# Shaping a minibinder against a response regulator receiver domain

The target, a response regulator receiver domain-containing protein from Dinghuibacter: MKKVLVIDDEVDFCLLMKQFLQRKGYAVEIAHTLAEGLDKLQEYHPDLVFLDNNLPDGTGWEMAFSLMRLHPKLKINLISAFKNLMTPVDSQQVRVLEKPVSFSALEAYLY

The starting binder, a minibinder of 74 residues: SEEKLRALRRVIKKMIRQVKRFIEKNKRELEMLKRMGAPEEEIKNAARVIRLLEAFLRHLKEKLREVEEELAQQ

In silico complex, binder last:
Amino acid sequence: MKKVLVIDDEVDFCLLMKQFLQRKGYAVEIAHTLAEGLDKLQEYHPDLVFLDNNLPDGTGWEMAFSLMRLHPKLKINLISAFKNLMTPVDSQQVRVLEKPVSFSALEAYLY
Amino acid sequence: SEEKLRALRRVIKKMIRQVKRFIEKNKRELEMLKRMGAPEEEIKNAARVIRLLEAFLRHLKEKLREVEEELAQQ
């Protein structure tokens, strides 16, 4: 079973994401801060991370670059209101989704 | 609108400062890895990440120029 970690401080969005991903057959964990996300990443060993760019304790793009260094096989979906500013962050490992997130579009970001 | 352009300019300038600091941090970490004799794969990956950050910085500077040109035409 593939494992997903969702890192976003908006509780309602996280719950909706969890419901959607579970219906698609994923195991899902949630974190609401970067620090909590890093802890769960080490414990849970996710295959995919959805990462909001604006979190209470920092920015998602900084964490995405740190994860590229430390976890070269991890896939990262970075969620941002400013996709046009983030174009060079798009890579084989990191994909950028623009807010607001459409669940119909999310399937393209699941493998 | 001119107000939205000014807000975007502020966002881009903040991001540029943040990316510059992160590049310098990553460069220091790469030099540490080299001094410690880290595996070549780890050194190559750290260098790759720096190149991606430098491309990100260039892109942000280009977007800043575009916003400033639009503001000058207002």

The target's site is largely helical. One stretch presents Trp61, Glu62, Phe65, Met68 and Arg69, another runs from Asn84 to Val89, and loops contribute Pro72, Phe82 and Gln93. The binder meets this surface with two helices.

All structures and binding outcomes here are computed, not measured. Each variant makes one substitution in the template, meaning the best binder so far, and is compared with it. The starting binder is the first template.

## Arg69 and the stretch around Leu85

What's the predicted binding verdict on E29M? Indifferent: no real change. Glu29, on the binder's first helix, forms a salt bridge with the target's Arg69, whereas methionine simply rests against that arginine. Either the nonpolar contact compensates or the charge pair contributes little. The template keeps Glu29.

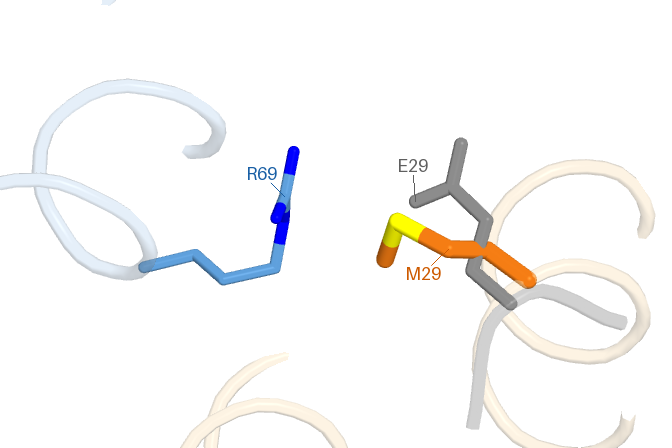
E29M beside the target's Arg69, with the old side chain in gray, the new one in orange and the target in blue. Each close-up shows one of several predicted models, with close polar atoms joined by dashes; a bond that most other predictions lack is treated as absent in the text.

Does H59Q weaken binding in the prediction? Yes, it does. His59, on the binder's second helix, hydrogen-bonds to the backbone of the target's Asn84 and lies against Leu85 and Pro88. Glutamine only grazes this stretch, and binder Val11 also loses contact with target Phe82. Although glutamine can form hydrogen bonds, it apparently cannot reproduce the fit of the flat ring, so His59 stays.

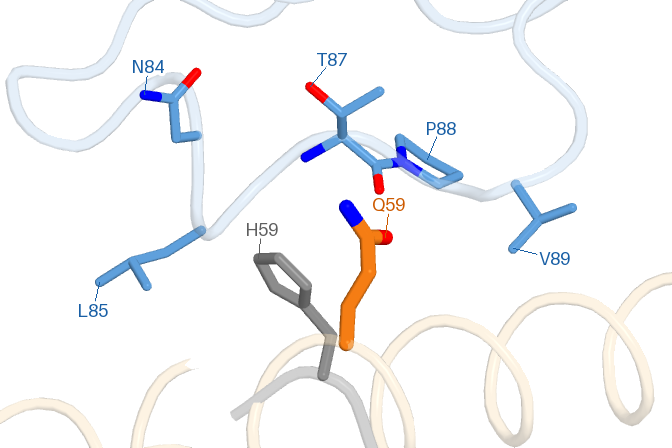
H59Q with the target's Asn84, Leu85, Thr87, Pro88 and Val89.

Is I12A expected to be affinity-enhancing or affinity-reducing? Expected to be neither. Ile12, on the first helix, sits against the target's Leu85, which alanine scarcely reaches. However, the binder's Leu8, Val11 and Met15 all gain contact with Leu85, plausibly making up for the missing bulk. The template is unchanged.

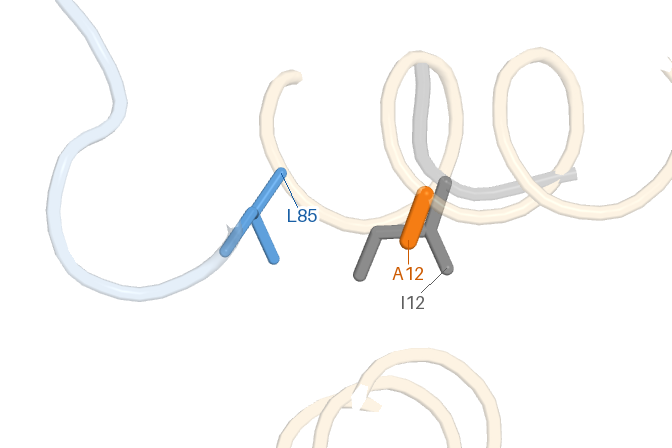
I12A next to the target's Leu85.

## Around Trp61 and Arg69

Will the target be bound less tightly after V19A? No, the prediction is for tighter binding. Val19, on the first helix, presses against the target's Trp61, while alanine hardly meets it. Elsewhere, binder Ala46 gains contact with target Arg69, binder Phe22 leaves Trp61, and binder Leu60 leaves Leu85. The smaller side chain may let the helices settle more comfortably on the target, though the contacts alone do not establish this. V19A is carried forward in the new template.

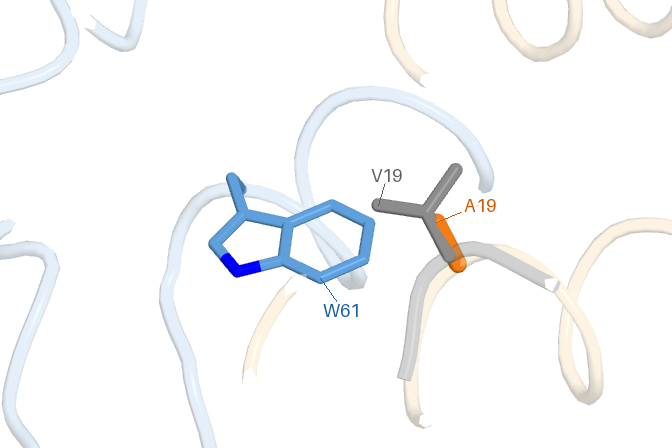
V19A facing the target's Trp61.

How does the computed verdict fall on Q18Y? Unfavorable: weaker binding. Gln18, on the first helix, lies against the target's Trp61, and tyrosine does likewise. The variant even adds a hydrogen bond from binder Arg48 to target Gln93, so the contacts leave the decline unexplained. Gln18 is retained.

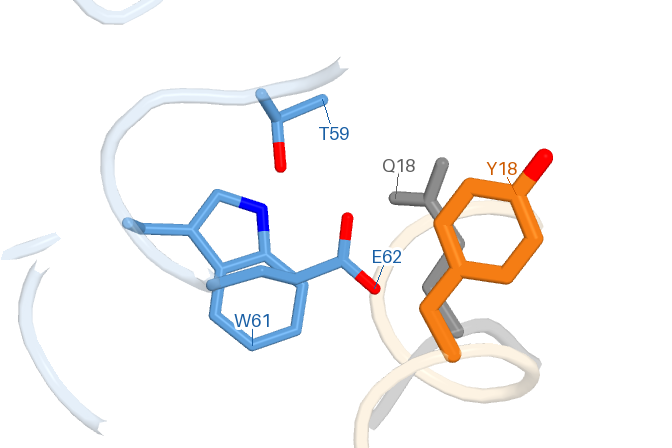
Q18Y with the target's Thr59, Trp61 and Glu62.

Is A46E predicted to weaken binding? Yes, and by a wide margin. Ala46, on the second helix, nestles against the target's Arg69. Glutamate keeps that contact and adds a salt bridge, while binder Phe22 loses touch with target Glu62. A charge pair looks attractive, but fitting a larger, charged group into a close contact can cost more in crowding and lost hydration than the pair returns. That may be what happens here, and Ala46 stays.

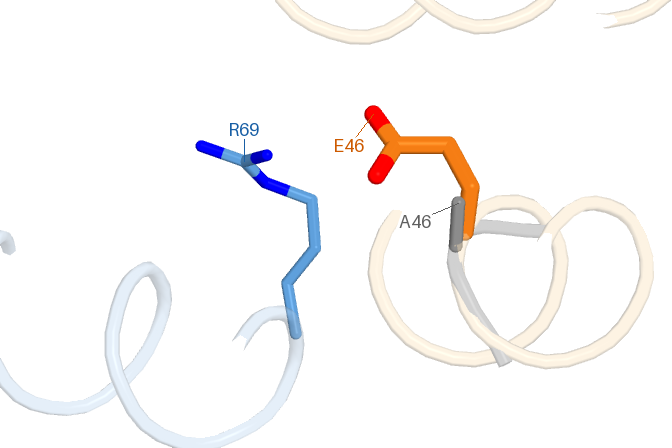
A46E against the target's Arg69.

## Beside Met68 and Leu85

Should we expect L52M to raise affinity or lower it? Neither, according to the prediction. Leu52, on the second helix, only brushes the target's Phe65 and Met68. The longer, flexible methionine makes fuller contact with Met68, but that seems to add little. The template keeps leucine.

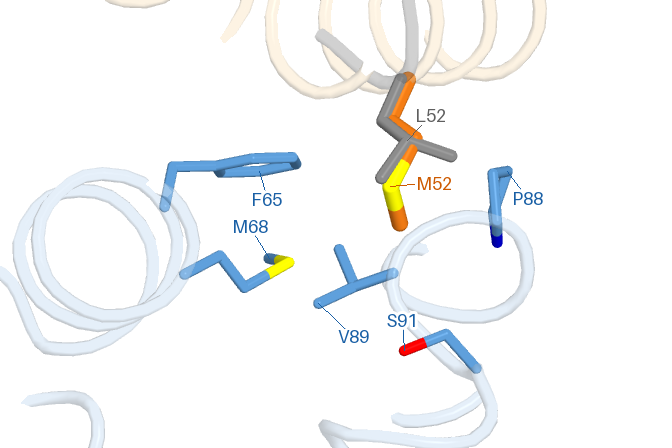
L52M among the target's Phe65, Met68, Pro88, Val89 and Ser91.

Will the target be held less tightly after L52F? Yes, less tightly, as modelled. Phenylalanine replaces leucine's glancing contacts with firm ones to the target's Phe65, Met68 and Ser91, and the bond from binder Arg48 to target Gln93 appears again. Since methionine is tolerated here, the likely difficulty is the broad, rigid ring, which has fewer ways to adapt to the space. The substitution is dropped.

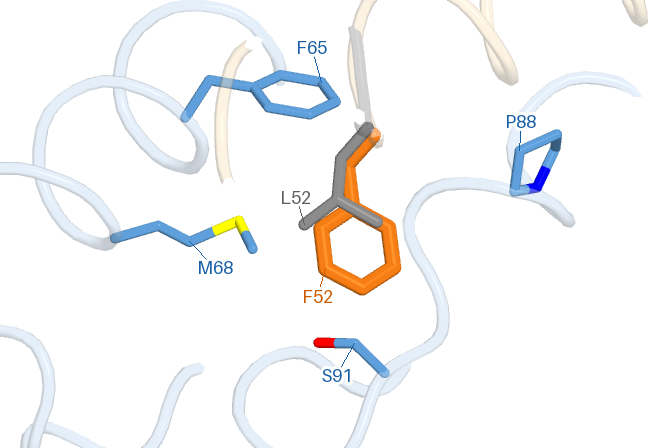
L52F with the target's Phe65, Met68, Pro88 and Ser91.

What's the predicted verdict on H59M? Strongly unfavorable: much weaker binding. Methionine preserves the binder's contacts with the target's Leu85 and Pro88, but its side chain cannot donate histidine's hydrogen bond to the Asn84 backbone. Binder Leu8 also loses target Phe82, while Arg48 again reaches Gln93. Both replacements for His59 give up the backbone bond and both fare worse, which suggests that this bond helps anchor the second helix. Histidine remains.

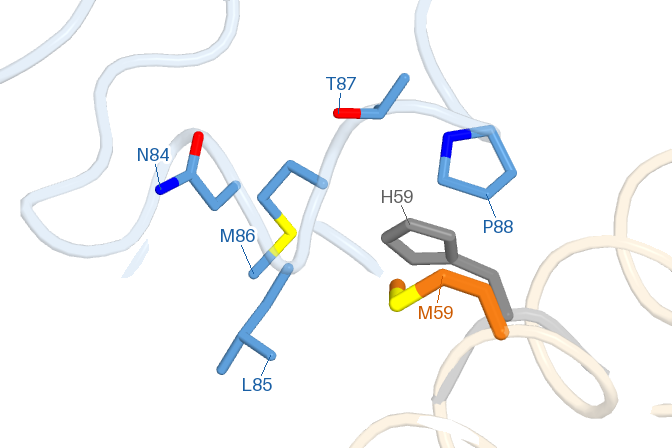
H59M along the target's stretch from Asn84 to Pro88.

Does I12L weaken the modelled binding? No, it looks unaffected. Leucine lies against the target's Leu85 just as isoleucine does, and binder Leu8 parts from target Phe82 at no apparent cost. Taken with the alanine variant, this suggests that position 12 accepts aliphatic side chains of different sizes and shapes. Ile12 stays in the template.

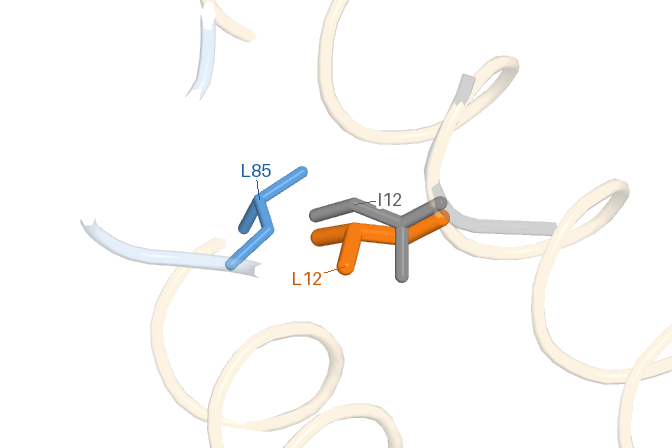
I12L beside the target's Leu85.

## The Trp61, Glu62 and Phe65 patch

Is F22H expected to enhance affinity or reduce it? Expected to enhance it. Phe22, on the first helix, rests on the target's Glu62 and Phe65. Histidine instead contacts Trp61 and Glu62, and it hydrogen-bonds to Glu62. A ring with a polar edge plausibly suits a spot where an aromatic residue adjoins an acidic one.

The surroundings shift too. The binder's Gln18 gains contact with Glu62, and its Asn26 and Arg48 form hydrogen bonds to Arg69 and Gln93, respectively, while its Val11 leaves Phe82 and its Val49 leaves Phe65. The gain therefore cannot be assigned to one bond. The template now carries V19A+F22H.

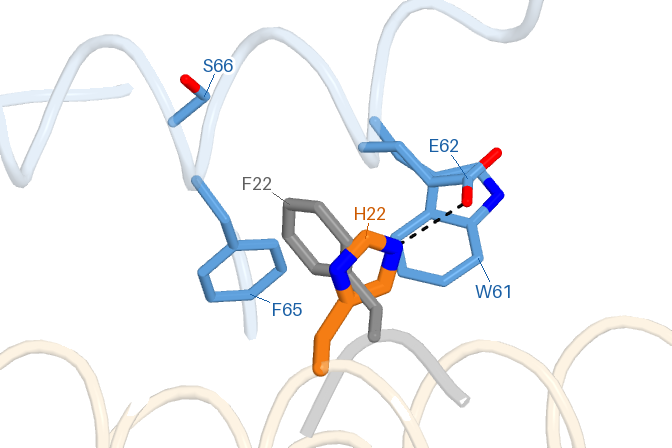
F22H with the target's Trp61, Glu62, Phe65 and Ser66.

Will the target be bound less tightly after L53I? Yes, that is the prediction. Leu53, on the second helix, sits against the target's Phe65, and so does isoleucine. Binder Leu52 gains contact with target Met68, but the hydrogen bond from binder Asn26 to target Arg69 disappears. Isoleucine branches closer to the backbone than leucine does, which may disturb how the helix seats. Leu53 is kept.

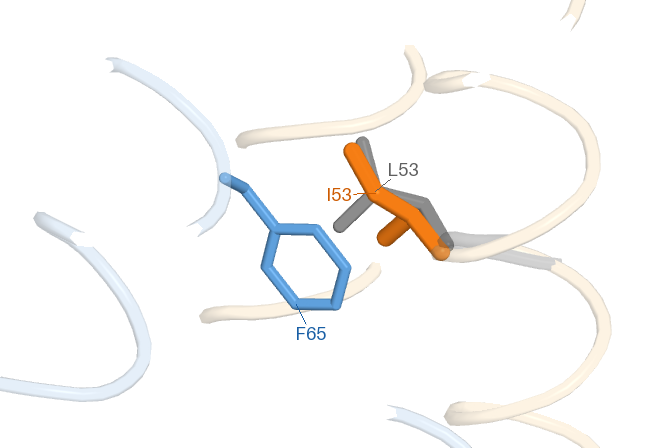
L53I against the target's Phe65.

What's the computed verdict on L52F in the template with His22? Unfavorable: weaker binding. The binder's Leu52 skims the target's Phe65, Met68 and Pro88, whereas phenylalanine presses on Phe65, Met68 and Val89. Extra contact fails to pay in either template, reinforcing the inference that a rigid ring fits poorly here. Leucine stays.

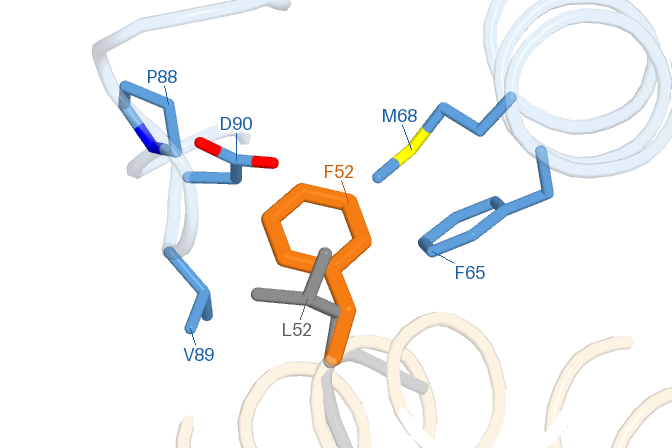
L52F near the target's Phe65, Met68, Pro88, Val89 and Asp90.

Does F56H weaken predicted binding? Yes, severely. Phe56, on the second helix, spans both stretches of the site, touching the target's Trp61, Phe65, Met86, Pro88 and Val89. Histidine loses Pro88 and Val89. The binder's His22 also leaves Trp61, and its Asn26 loses the bond to Arg69. New contacts from binder Met15 to Leu85 and from binder Arg48 to Asp90, the latter a salt bridge, do not make up for this.

The same exchange is favored at position 22, where histidine finds an acidic partner. Here the smaller, polar ring has nonpolar neighbors, which probably explains the contrast. Phe56 is retained.

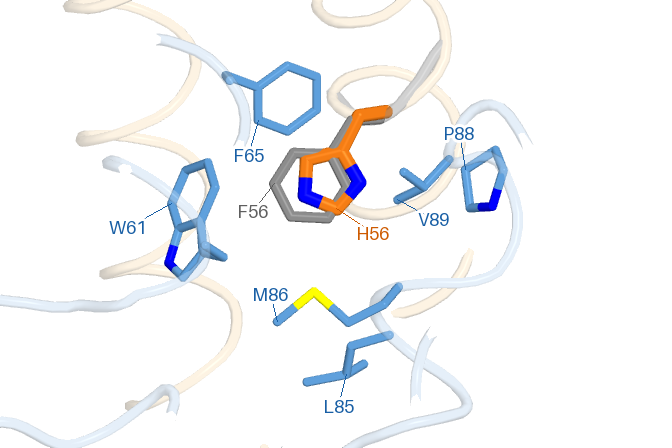
F56H amid the target's Trp61, Phe65, Leu85, Met86, Pro88 and Val89.

## Along the rim

Is A55R expected to be affinity-enhancing or affinity-reducing? Expected to be neither. Ala55, on the second helix, makes only faint contact with the target's Pro88, and arginine does no more. The long, charged side chain probably points toward solvent. The template is unchanged.

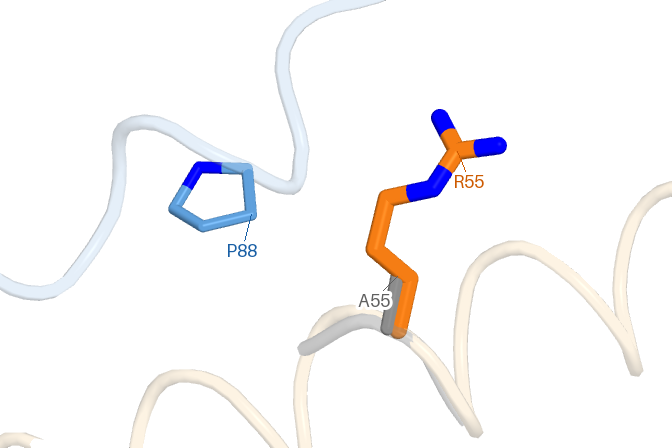
A55R near the target's Pro88.

Will the target be held less tightly after E29Q? No, about as tightly, by the prediction. Glutamine gives up the binder's salt bridge to the target's Arg69 and hardly touches it, and binder Asn26 loses its hydrogen bond to the same arginine. As with methionine, removing the charge has little effect, so this salt bridge appears dispensable. Losing the Asn26 bond is also unlikely to be the whole explanation for L53I or F56H. Glu29 stays.

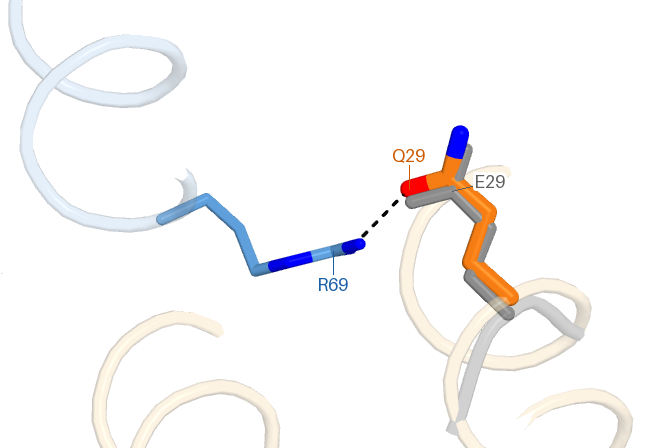
E29Q beside the target's Arg69.

What's the predicted verdict on Q18Y with His22 in place? Indifferent: no real change. The binder's Gln18 now contacts both Trp61 and Glu62 on the target, and tyrosine keeps both. The earlier penalty is absent, so the effect of this substitution seems to depend on nearby position 22, although the contacts do not show how. The template keeps Gln18.

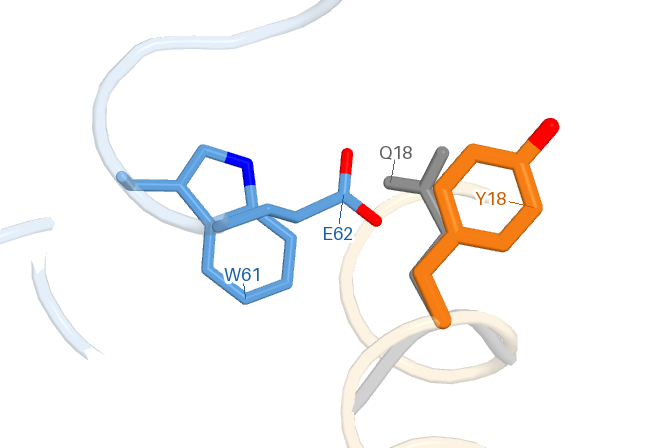
Q18Y with the target's Trp61 and Glu62.

## The whole interface

The best design overall is V19A+F22H. It is predicted to bind far better than the starting binder, and its interface is modelled with confidence.

Its sequence is: SEEKLRALRRVIKKMIRQAKRHIEKNKRELEMLKRMGAPEEEIKNAARVIRLLEAFLRHLKEKLREVEEELAQQ

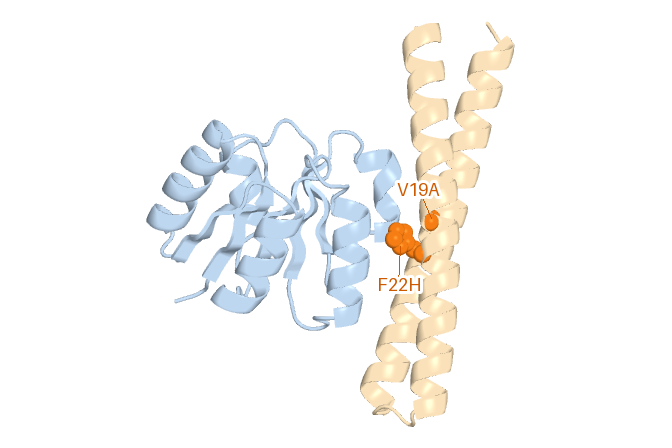
The final complex, with the target in pale blue, the binder in pale orange and the side chains that differ from the start as orange spheres.

## What this target wants from a binder

The predictions favor a large, nonpolar ring at binder position 56, where phenylalanine links the target's Trp61 and Phe65 to Met86, Pro88 and Val89. They favor histidine at 59, bonded to the Asn84 backbone, and at 22, bonded to Glu62. Leucine at 53 suits Phe65 better than isoleucine does. Small side chains are preferred at 19, facing Trp61, and at 46, against Arg69. Binder Met15, Asn45, Val49 and Lys63 also contact the target, but no variant tests them.

There is more latitude at binder positions 12, 29 and 55, where the substitutions tried leave predicted binding about the same. Position 52 accepts leucine or methionine, and tyrosine at 18 is at best neutral.

The predictions argue against histidine at 56, glutamine or methionine at 59, glutamate at 46 and phenylalanine at 52. They also caution against judging a design by added contacts alone: new salt bridges and fuller packing both appear in variants predicted to bind less well. On this surface, the computed results favor a nonpolar center, well-placed hydrogen bonds beside it, and small residues where the helices need room.